A tyrosine on a helix, flanked by charged side chains, is the landmark of this site on a DUF304 domain-containing protein from a Thorarchaeota archaeon. The binder is a 112-residue nanobody. Structures and binding outcomes alike come from computational prediction, not measurement.

Target sequence: MRYIEFDREFDYRVHDYLEKNYSKSYSKRWTVGDTIVAVFVHEEFVFRTSSNQTITVIYESAISQQKSRITVIASGGGQGLLGMDWGSQSAAEDTLERRIREMTTGRNASRY

Starting nanobody: EVQLVESGGGLVQAGGSLRLSCVASGITIDNRYLAWYRQPPGNERDWVATILNDSTYYADSVKGRFTVSRDNAKNTLYLQMNSLEPEDTATYYCWDLFSNIWGQGTLVTVSS

Here is the predicted structure of the unmutated complex.
Amino acid sequence: MRYIEFDREFDYRVHDYLEKNYSKSYSKRWTVGDTIVAVFVHEEFVFRTSSNQTITVIYESAISQQKSRITVIASGGGQGLLGMDWGSQSAAEDTLERRIREMTTGRNASRY
Amino acid sequence: EVQLVESGGGLVQAGGSLRLSCVASGITIDNRYLAWYRQPPGNERDWVATILNDSTYYADSVKGRFTVSRDNAKNTLYLQMNSLEPEDTATYYCWDLFSNIWGQGTLVTVSS
Repeated sequence: MRYIEFDREFDYRVHDYLEKNYSKSYSKRWTVGDTIVAVFVHEEFVFRTSSNQTITVIYESAISQQKSRITVIASGGGQGLLGMDWGSQSAAEDTLERRIREMTTGRNASRY
Repeated sequence: EVQLVESGGGLVQAGGSLRLSCVASGITIDNRYLAWYRQPPGNERDWVATILNDSTYYADSVKGRFTVSRDNAKNTLYLQMNSLEPEDTATYYCWDLFSNIWGQGTLVTVSS
């Protein structure tokens, strides 16, 4: 599981990327008060284990806040004790976290 | 299908005012996350302002000068731009987060 915060000015980049790459199985957006919530679900085949991995992405943004938040959860992709692929789940979460950080390193974030 | 159409752009002198419109079809705007972005010549899109319900949020560069509003009866989002500066020169877009649809943009040119 990964938690990523970013400036809301990058919402359009993140939503476009998630819709194009992580919404194959499911996507839905709704509001709770002044908070936007979106869920994206993607399935991918893990060739090493011949099984499917599910990646769930939860987006949350309160309009009064400068920050938006992504929660990334990879599950499956390794079955049973000996066939379990913990590296595949962590790698999927790391891949999305890196991509989100790359597209949200805007004006102020890019100063590191 | 969702469509957004921006209008109201043009040439204006520094210090002047301009009001942009974004007419929506296929949605009602009164419960949507809608945003204004702008793309200066040769640059990436920058966030300008966001509205959700009655809540608004602005980029620091436009606070106090720009106001976002909507007219639910006309299904139209507005951006009132006051005290315009040459740095405000850009193509202005409206964006609907729920559908991930952009308008085609309206050009604003601010001359010194």

Numbering runs sequentially along each chain, not by an antibody scheme. The landmark is target Y12, which the nanobody's framework residues Y37, R45 and W102 cover together with W95 of CDR3. The rest of CDR3 reaches target H15, D16, E19 and the strands carrying R29 and I36, while CDR2 lies against the target's loop residues D34 and I63. Each round mutates the current lead, initially the starting design, and the lead stays unless a replacement is noted.

Round 1 logs N100D in CDR3. Predicted affinity for the target: much worse. The binder's N100 hydrogen-bonds to target D16 and E19, whereas the mutant yields no reliable complex. Aspartate probably fails because it removes the amide donor and puts a negative charge beside these acids.

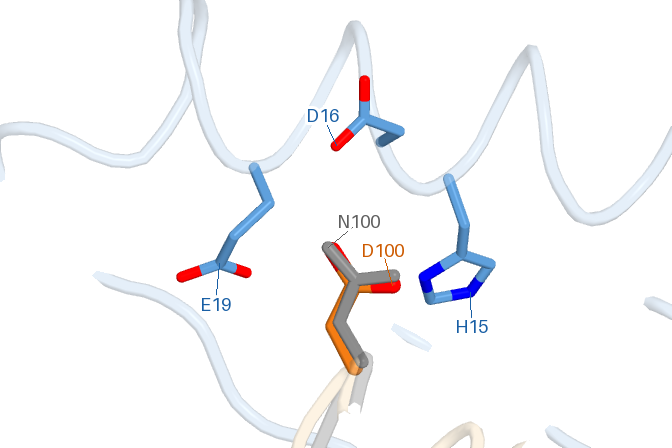
N100D beside target H15, D16 and E19, with the old side chain gray, the new one orange and target residues blue. Each close-up shows one of several predicted models, with close polar atoms joined by dashes; the text counts only contacts that most of the models share.

Carrying W95M in round 2, the binder forms a predicted interaction far weaker than the current lead's. This CDR3 tryptophan lies against target D11, Y12 and H15. With methionine, the model cannot settle on a placement, suggesting that a thin, flexible chain is a poor substitute for a broad ring on this helix.

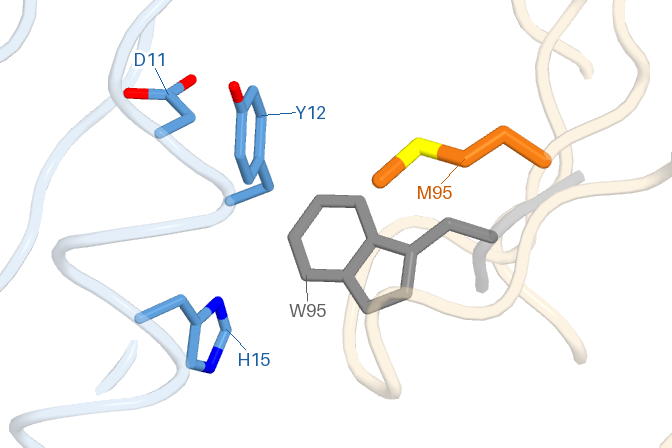
W95M with target D11, Y12 and H15.

Applied in round 3, S55G in CDR2 is predicted to be roughly binding-neutral. Serine hydrogen-bonds to target D34 and rests on I63, while glycine only grazes I63. That hydrogen bond appears dispensable, though the mutation is not kept.

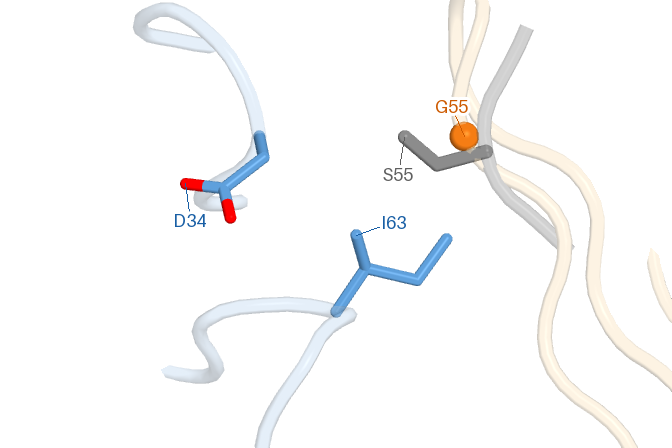
S55G near target D34 and I63.

Round 4 logs I51A, also in CDR2. Predicted affinity: about maintained. Isoleucine only brushes target I63 and alanine makes no consistent contact, so there is probably little to lose. The current lead keeps I51.

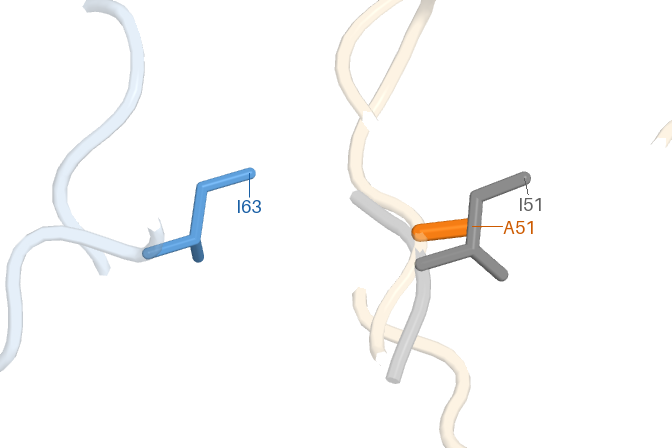
I51A near target I63.

With L97Y in round 5, the modelled interaction is weaker than the current lead's. This CDR3 leucine nestles among target H15, R29 and I36, and its backbone hydrogen-bonds to R29. The tyrosine variant has no trustworthy pose, perhaps because the ring is too large for the space.

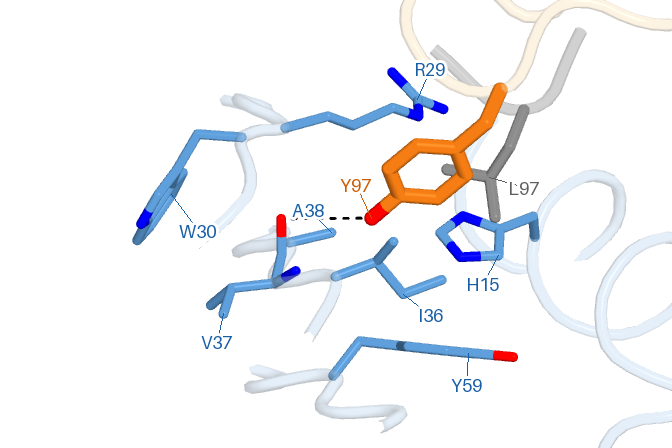
L97Y among target H15, R29, I36 and Y59.

Applied in round 6, F98Q in CDR3 favors predicted binding and becomes the current lead. Phenylalanine lies across target R29, W30, T31 and I36, and glutamine retains just R29 and I36. Elsewhere, binder N31 gains a hydrogen bond to target T31, binder Y33 reaches target I63, and binder L52 reaches target T35, while S55 loses its bond to target D34. A slimmer, flexible side chain may let the neighboring loops seat better.

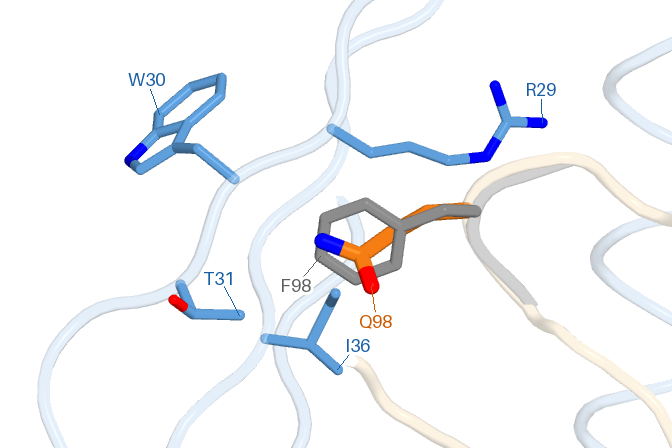
F98Q against target R29, W30, T31 and I36.

Round 7 logs Q98Y. Predicted affinity: worse. Tyrosine keeps glutamine's contacts with target R29 and I36, adds W30, and hydrogen-bonds to the side chain and backbone of T31. Yet the recently gained links from binder N31 to target T31 and from binder Y33 to target I63 disappear. Both aromatics trail glutamine, suggesting that a ring here makes local contacts at its neighbors' expense.

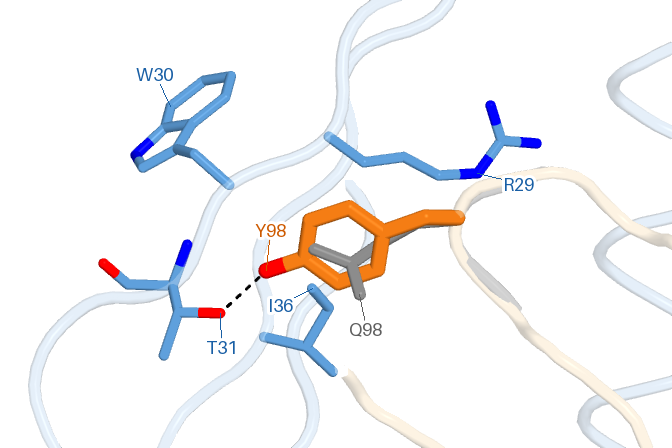
Q98Y against target R29, W30, T31 and I36.

Carrying T50V in round 8, the binder is expected to interact far more weakly than the current lead. This CDR2 threonine sits against target I63, and the valine variant cannot be placed with confidence. The side chains have similar shapes, so the hydroxyl may matter, but the contacts do not show why.

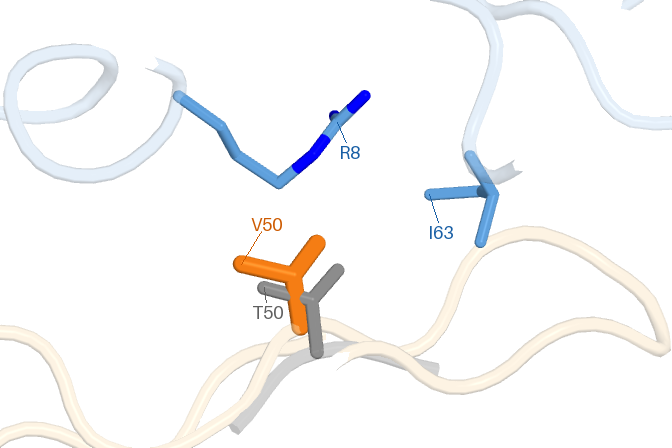
T50V laid onto the earlier design's pose, with target R8 and I63.

In round 9, N100H disfavors predicted binding. Histidine preserves asparagine's hydrogen bond to target D16 and presses against H15, D16 and E19. Binder S55 regains its bond to target D34, but Y33 leaves target I63 and L52 leaves target T35. Accommodating the ring may disturb the fit farther away.

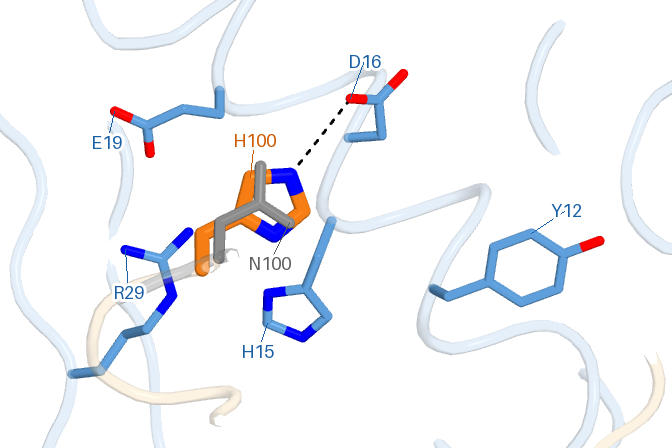
N100H with target H15, D16 and E19.

Round 10 logs T50M. Predicted affinity: much worse. Methionine keeps threonine's contact with target I63 and extends to R8, and the backbone of binder Q98 gains a hydrogen bond to target R29. These additions do not explain the drop. Like valine, methionine lacks a hydroxyl, which hints that the position needs a small polar group.

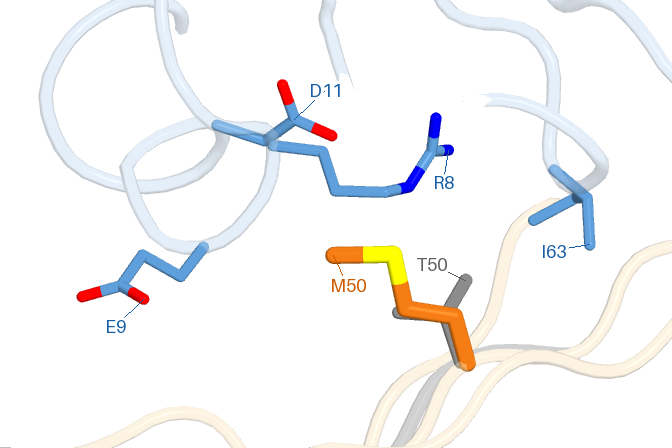
T50M with target R8, E9, D11 and I63.

With Y33N in round 11, the computed interaction falls far below the current lead's. This CDR1 tyrosine hydrogen-bonds to target R8 and D11 while its ring rests on I36 and I63. No dependable pose emerges with asparagine, which is probably too short to bridge the charged helix and the hydrophobic patch.

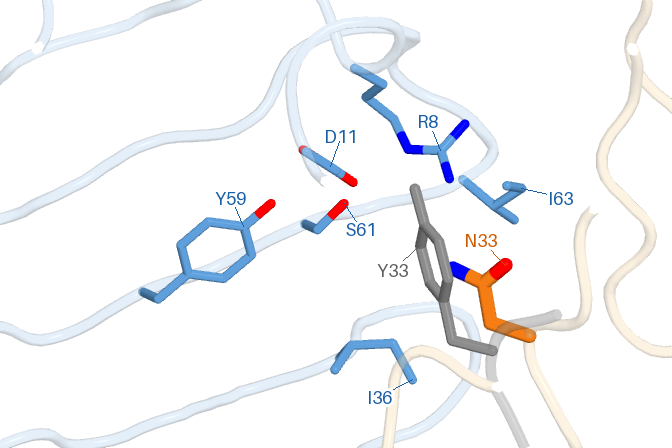
Y33N among target R8, D11, I36 and I63.

Applied in round 12, L52Y strongly disfavors predicted binding. The CDR2 leucine fits between target T31, D34, T35 and I63. Tyrosine leaves the complex uncertain, plausibly because its long, flat ring does not match this hollow.

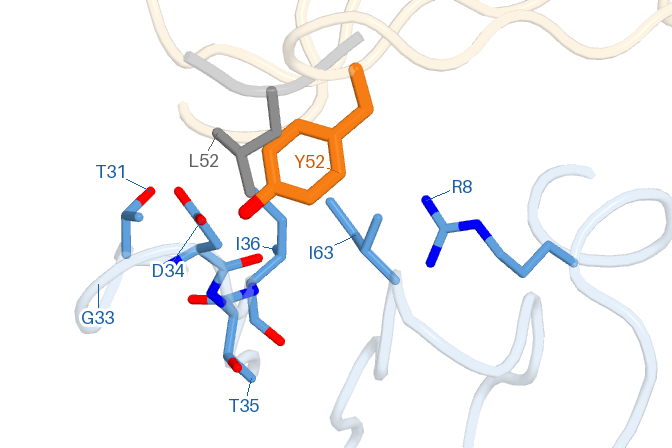
L52Y near target T31, D34, T35 and I63.

Round 13 logs L52W. Predicted affinity: much worse. Of leucine's partners, tryptophan retains only target I63. Binder N31 also loses its hydrogen bond to target T31, and binder Y33 and W47 both lose contacts with target R8. A misfit here seems to loosen the surrounding interface.

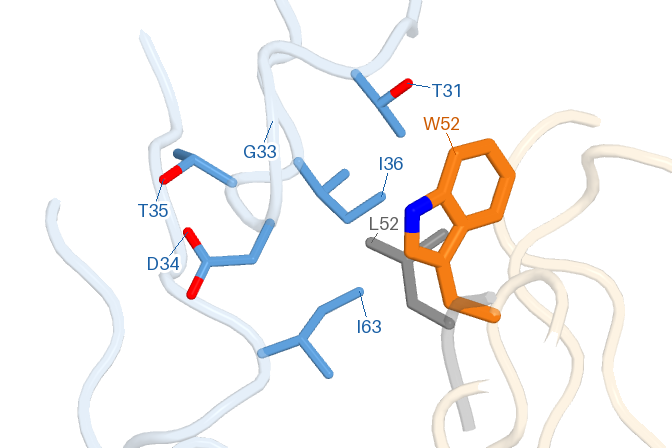
L52W near target T31, D34, T35 and I63.

Carrying N100S in round 14, the binder forms a weaker predicted interaction than the current lead. Serine hydrogen-bonds to target H15 in place of D16, and binder Y33 slips off target I63. The hydroxyl may be too close to the backbone to do the amide's job.

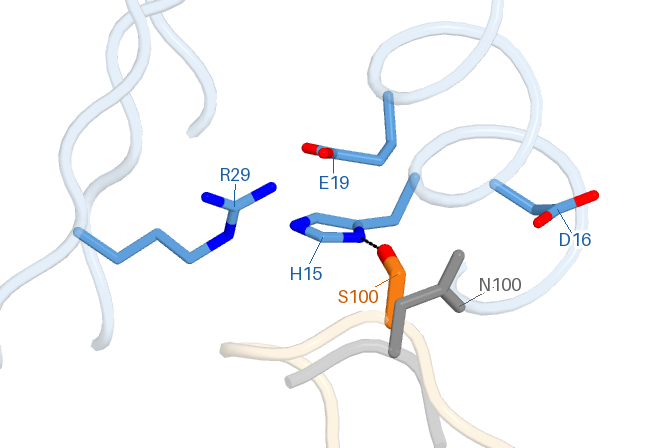
N100S with target H15, D16 and E19.

Applied in round 15, N100K disfavors modelled binding. Lysine gives up the hydrogen bond to target D16 and lies along E19, with its positive charge near target R29. Binder W95 loses target H15, and binder Y57 trades target R8 for S64. With acids on one side and an arginine on the other, position 100 seems ill suited to either charge, and asparagine also outdoes the histidine and serine variants.

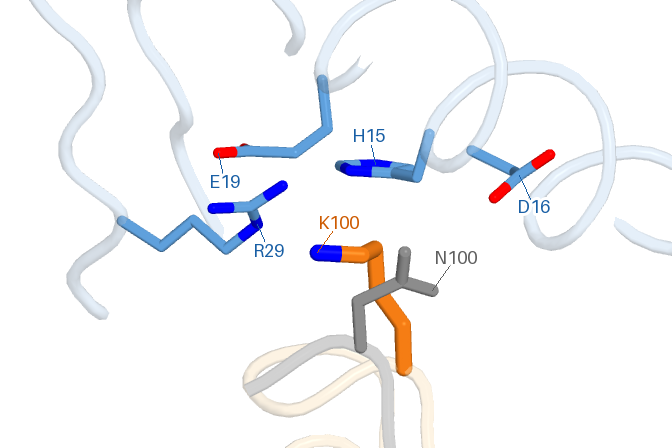
N100K among target H15, D16, E19 and R29.

Round 16 logs L52M. Predicted affinity: much worse. Methionine touches only target I63, abandoning T31, D34 and T35, while binder Y33 loses target I63 and W47 loses target R8. Since this unbranched chain fails as the aromatics do, leucine's compact, branched shape probably matters more than hydrophobicity alone.

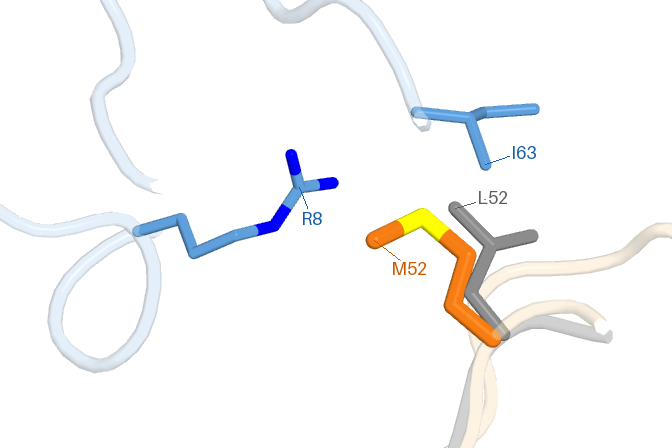
L52M with target R8 and I63, the old binder laid onto the new pose.

With L97F in round 17, the predicted interaction is weaker than the current lead's. Leucine now sits against target H15, I36 and Y59, and phenylalanine keeps these and adds R29. However, binder N31, Y33 and W47 lose their links to target T31, I63 and R8, respectively. The larger ring may prop the binder away from the rest of the site.

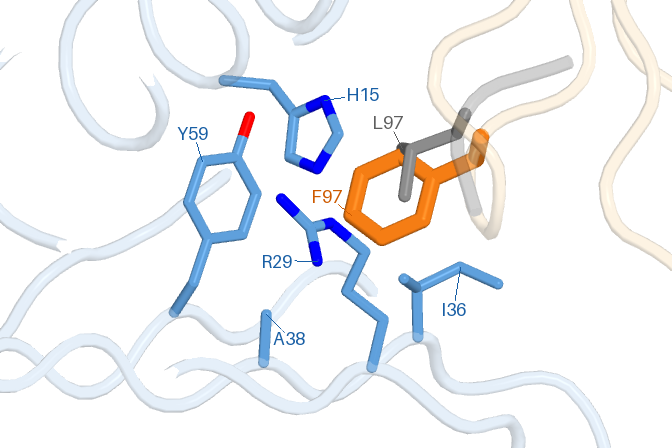
L97F among target H15, R29, I36 and Y59.

In round 18, L97Y, now tested alongside Q98, again disfavors predicted binding. Tyrosine keeps target H15 and I36, exchanges Y59 for R29 and T31, and hydrogen-bonds to the backbone of V37, while its own backbone bonds to R29. The binder shifts, bringing N100 against target R29 and shedding the same links as with phenylalanine. Aromatic bulk again appears to cost more than it gains.

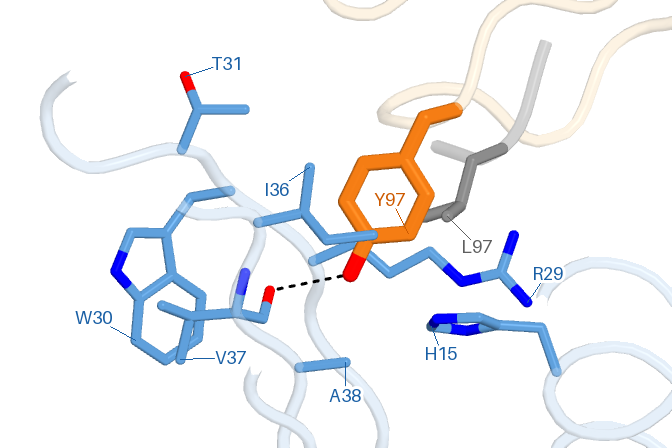
L97Y with target H15, R29, T31, I36 and V37.

Round 19 logs Y57D in CDR2. Predicted affinity: improved, making this the current lead. Tyrosine rests against target R8 and Q66, whereas aspartate forms a salt bridge with R8. Binder T50 now also touches that arginine, and framework Y37 gains a hydrogen bond to the backbone of target E9. Charge pairing likely anchors this edge better than the ring does.

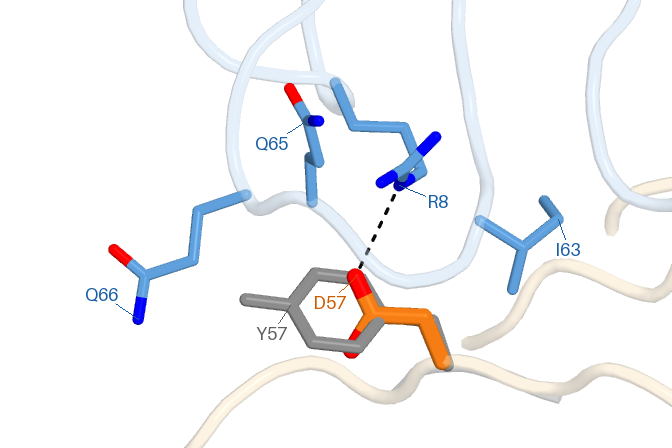
Y57D with target R8, I63, Q65 and Q66.

The best design overall carries F98Q and Y57D. It has a confidently modelled interface and is predicted to bind far better than the starting nanobody.

Final nanobody: EVQLVESGGGLVQAGGSLRLSCVASGITIDNRYLAWYRQPPGNERDWVATILNDSTDYADSVKGRFTVSRDNAKNTLYLQMNSLEPEDTATYYCWDLQSNIWGQGTLVTVSS

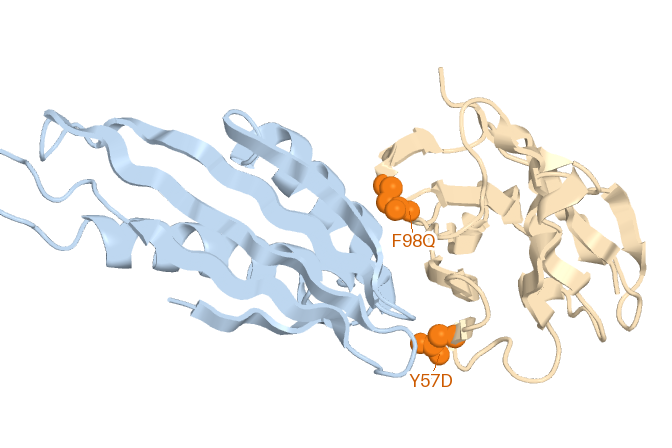
The whole final complex, with the target pale blue, the binder pale orange and side chains that differ from the start as orange spheres.

The predictions favor a binder that covers the target's helix with aromatics and meets its charges selectively. Binder W95 supplies a broad ring over target D11, Y12 and H15, and Y33 bridges R8 and D11 to I36 and I63. Framework Y37, W47 and W102 add packing and E44 pairs with target R13, though these positions are untested. Target R8 is better served by aspartate than tyrosine at binder position 57, while target D16 and E19 prefer a neutral asparagine at 100.

Along the target's strands and loops, the models favor modest size and close fit: threonine at binder position 50, leucine at 52 and 97, and glutamine at 98. Positions 51 and 55 tolerate smaller residues without predicted gain. The changes to avoid are rings at 52, 97 or 98, methionine at 52, hydrophobic replacements at 50, either charge at 100, and loss of the aromatics at 33 and 95. Added contacts at one position are a poor guide, since they often come with losses elsewhere on this interface.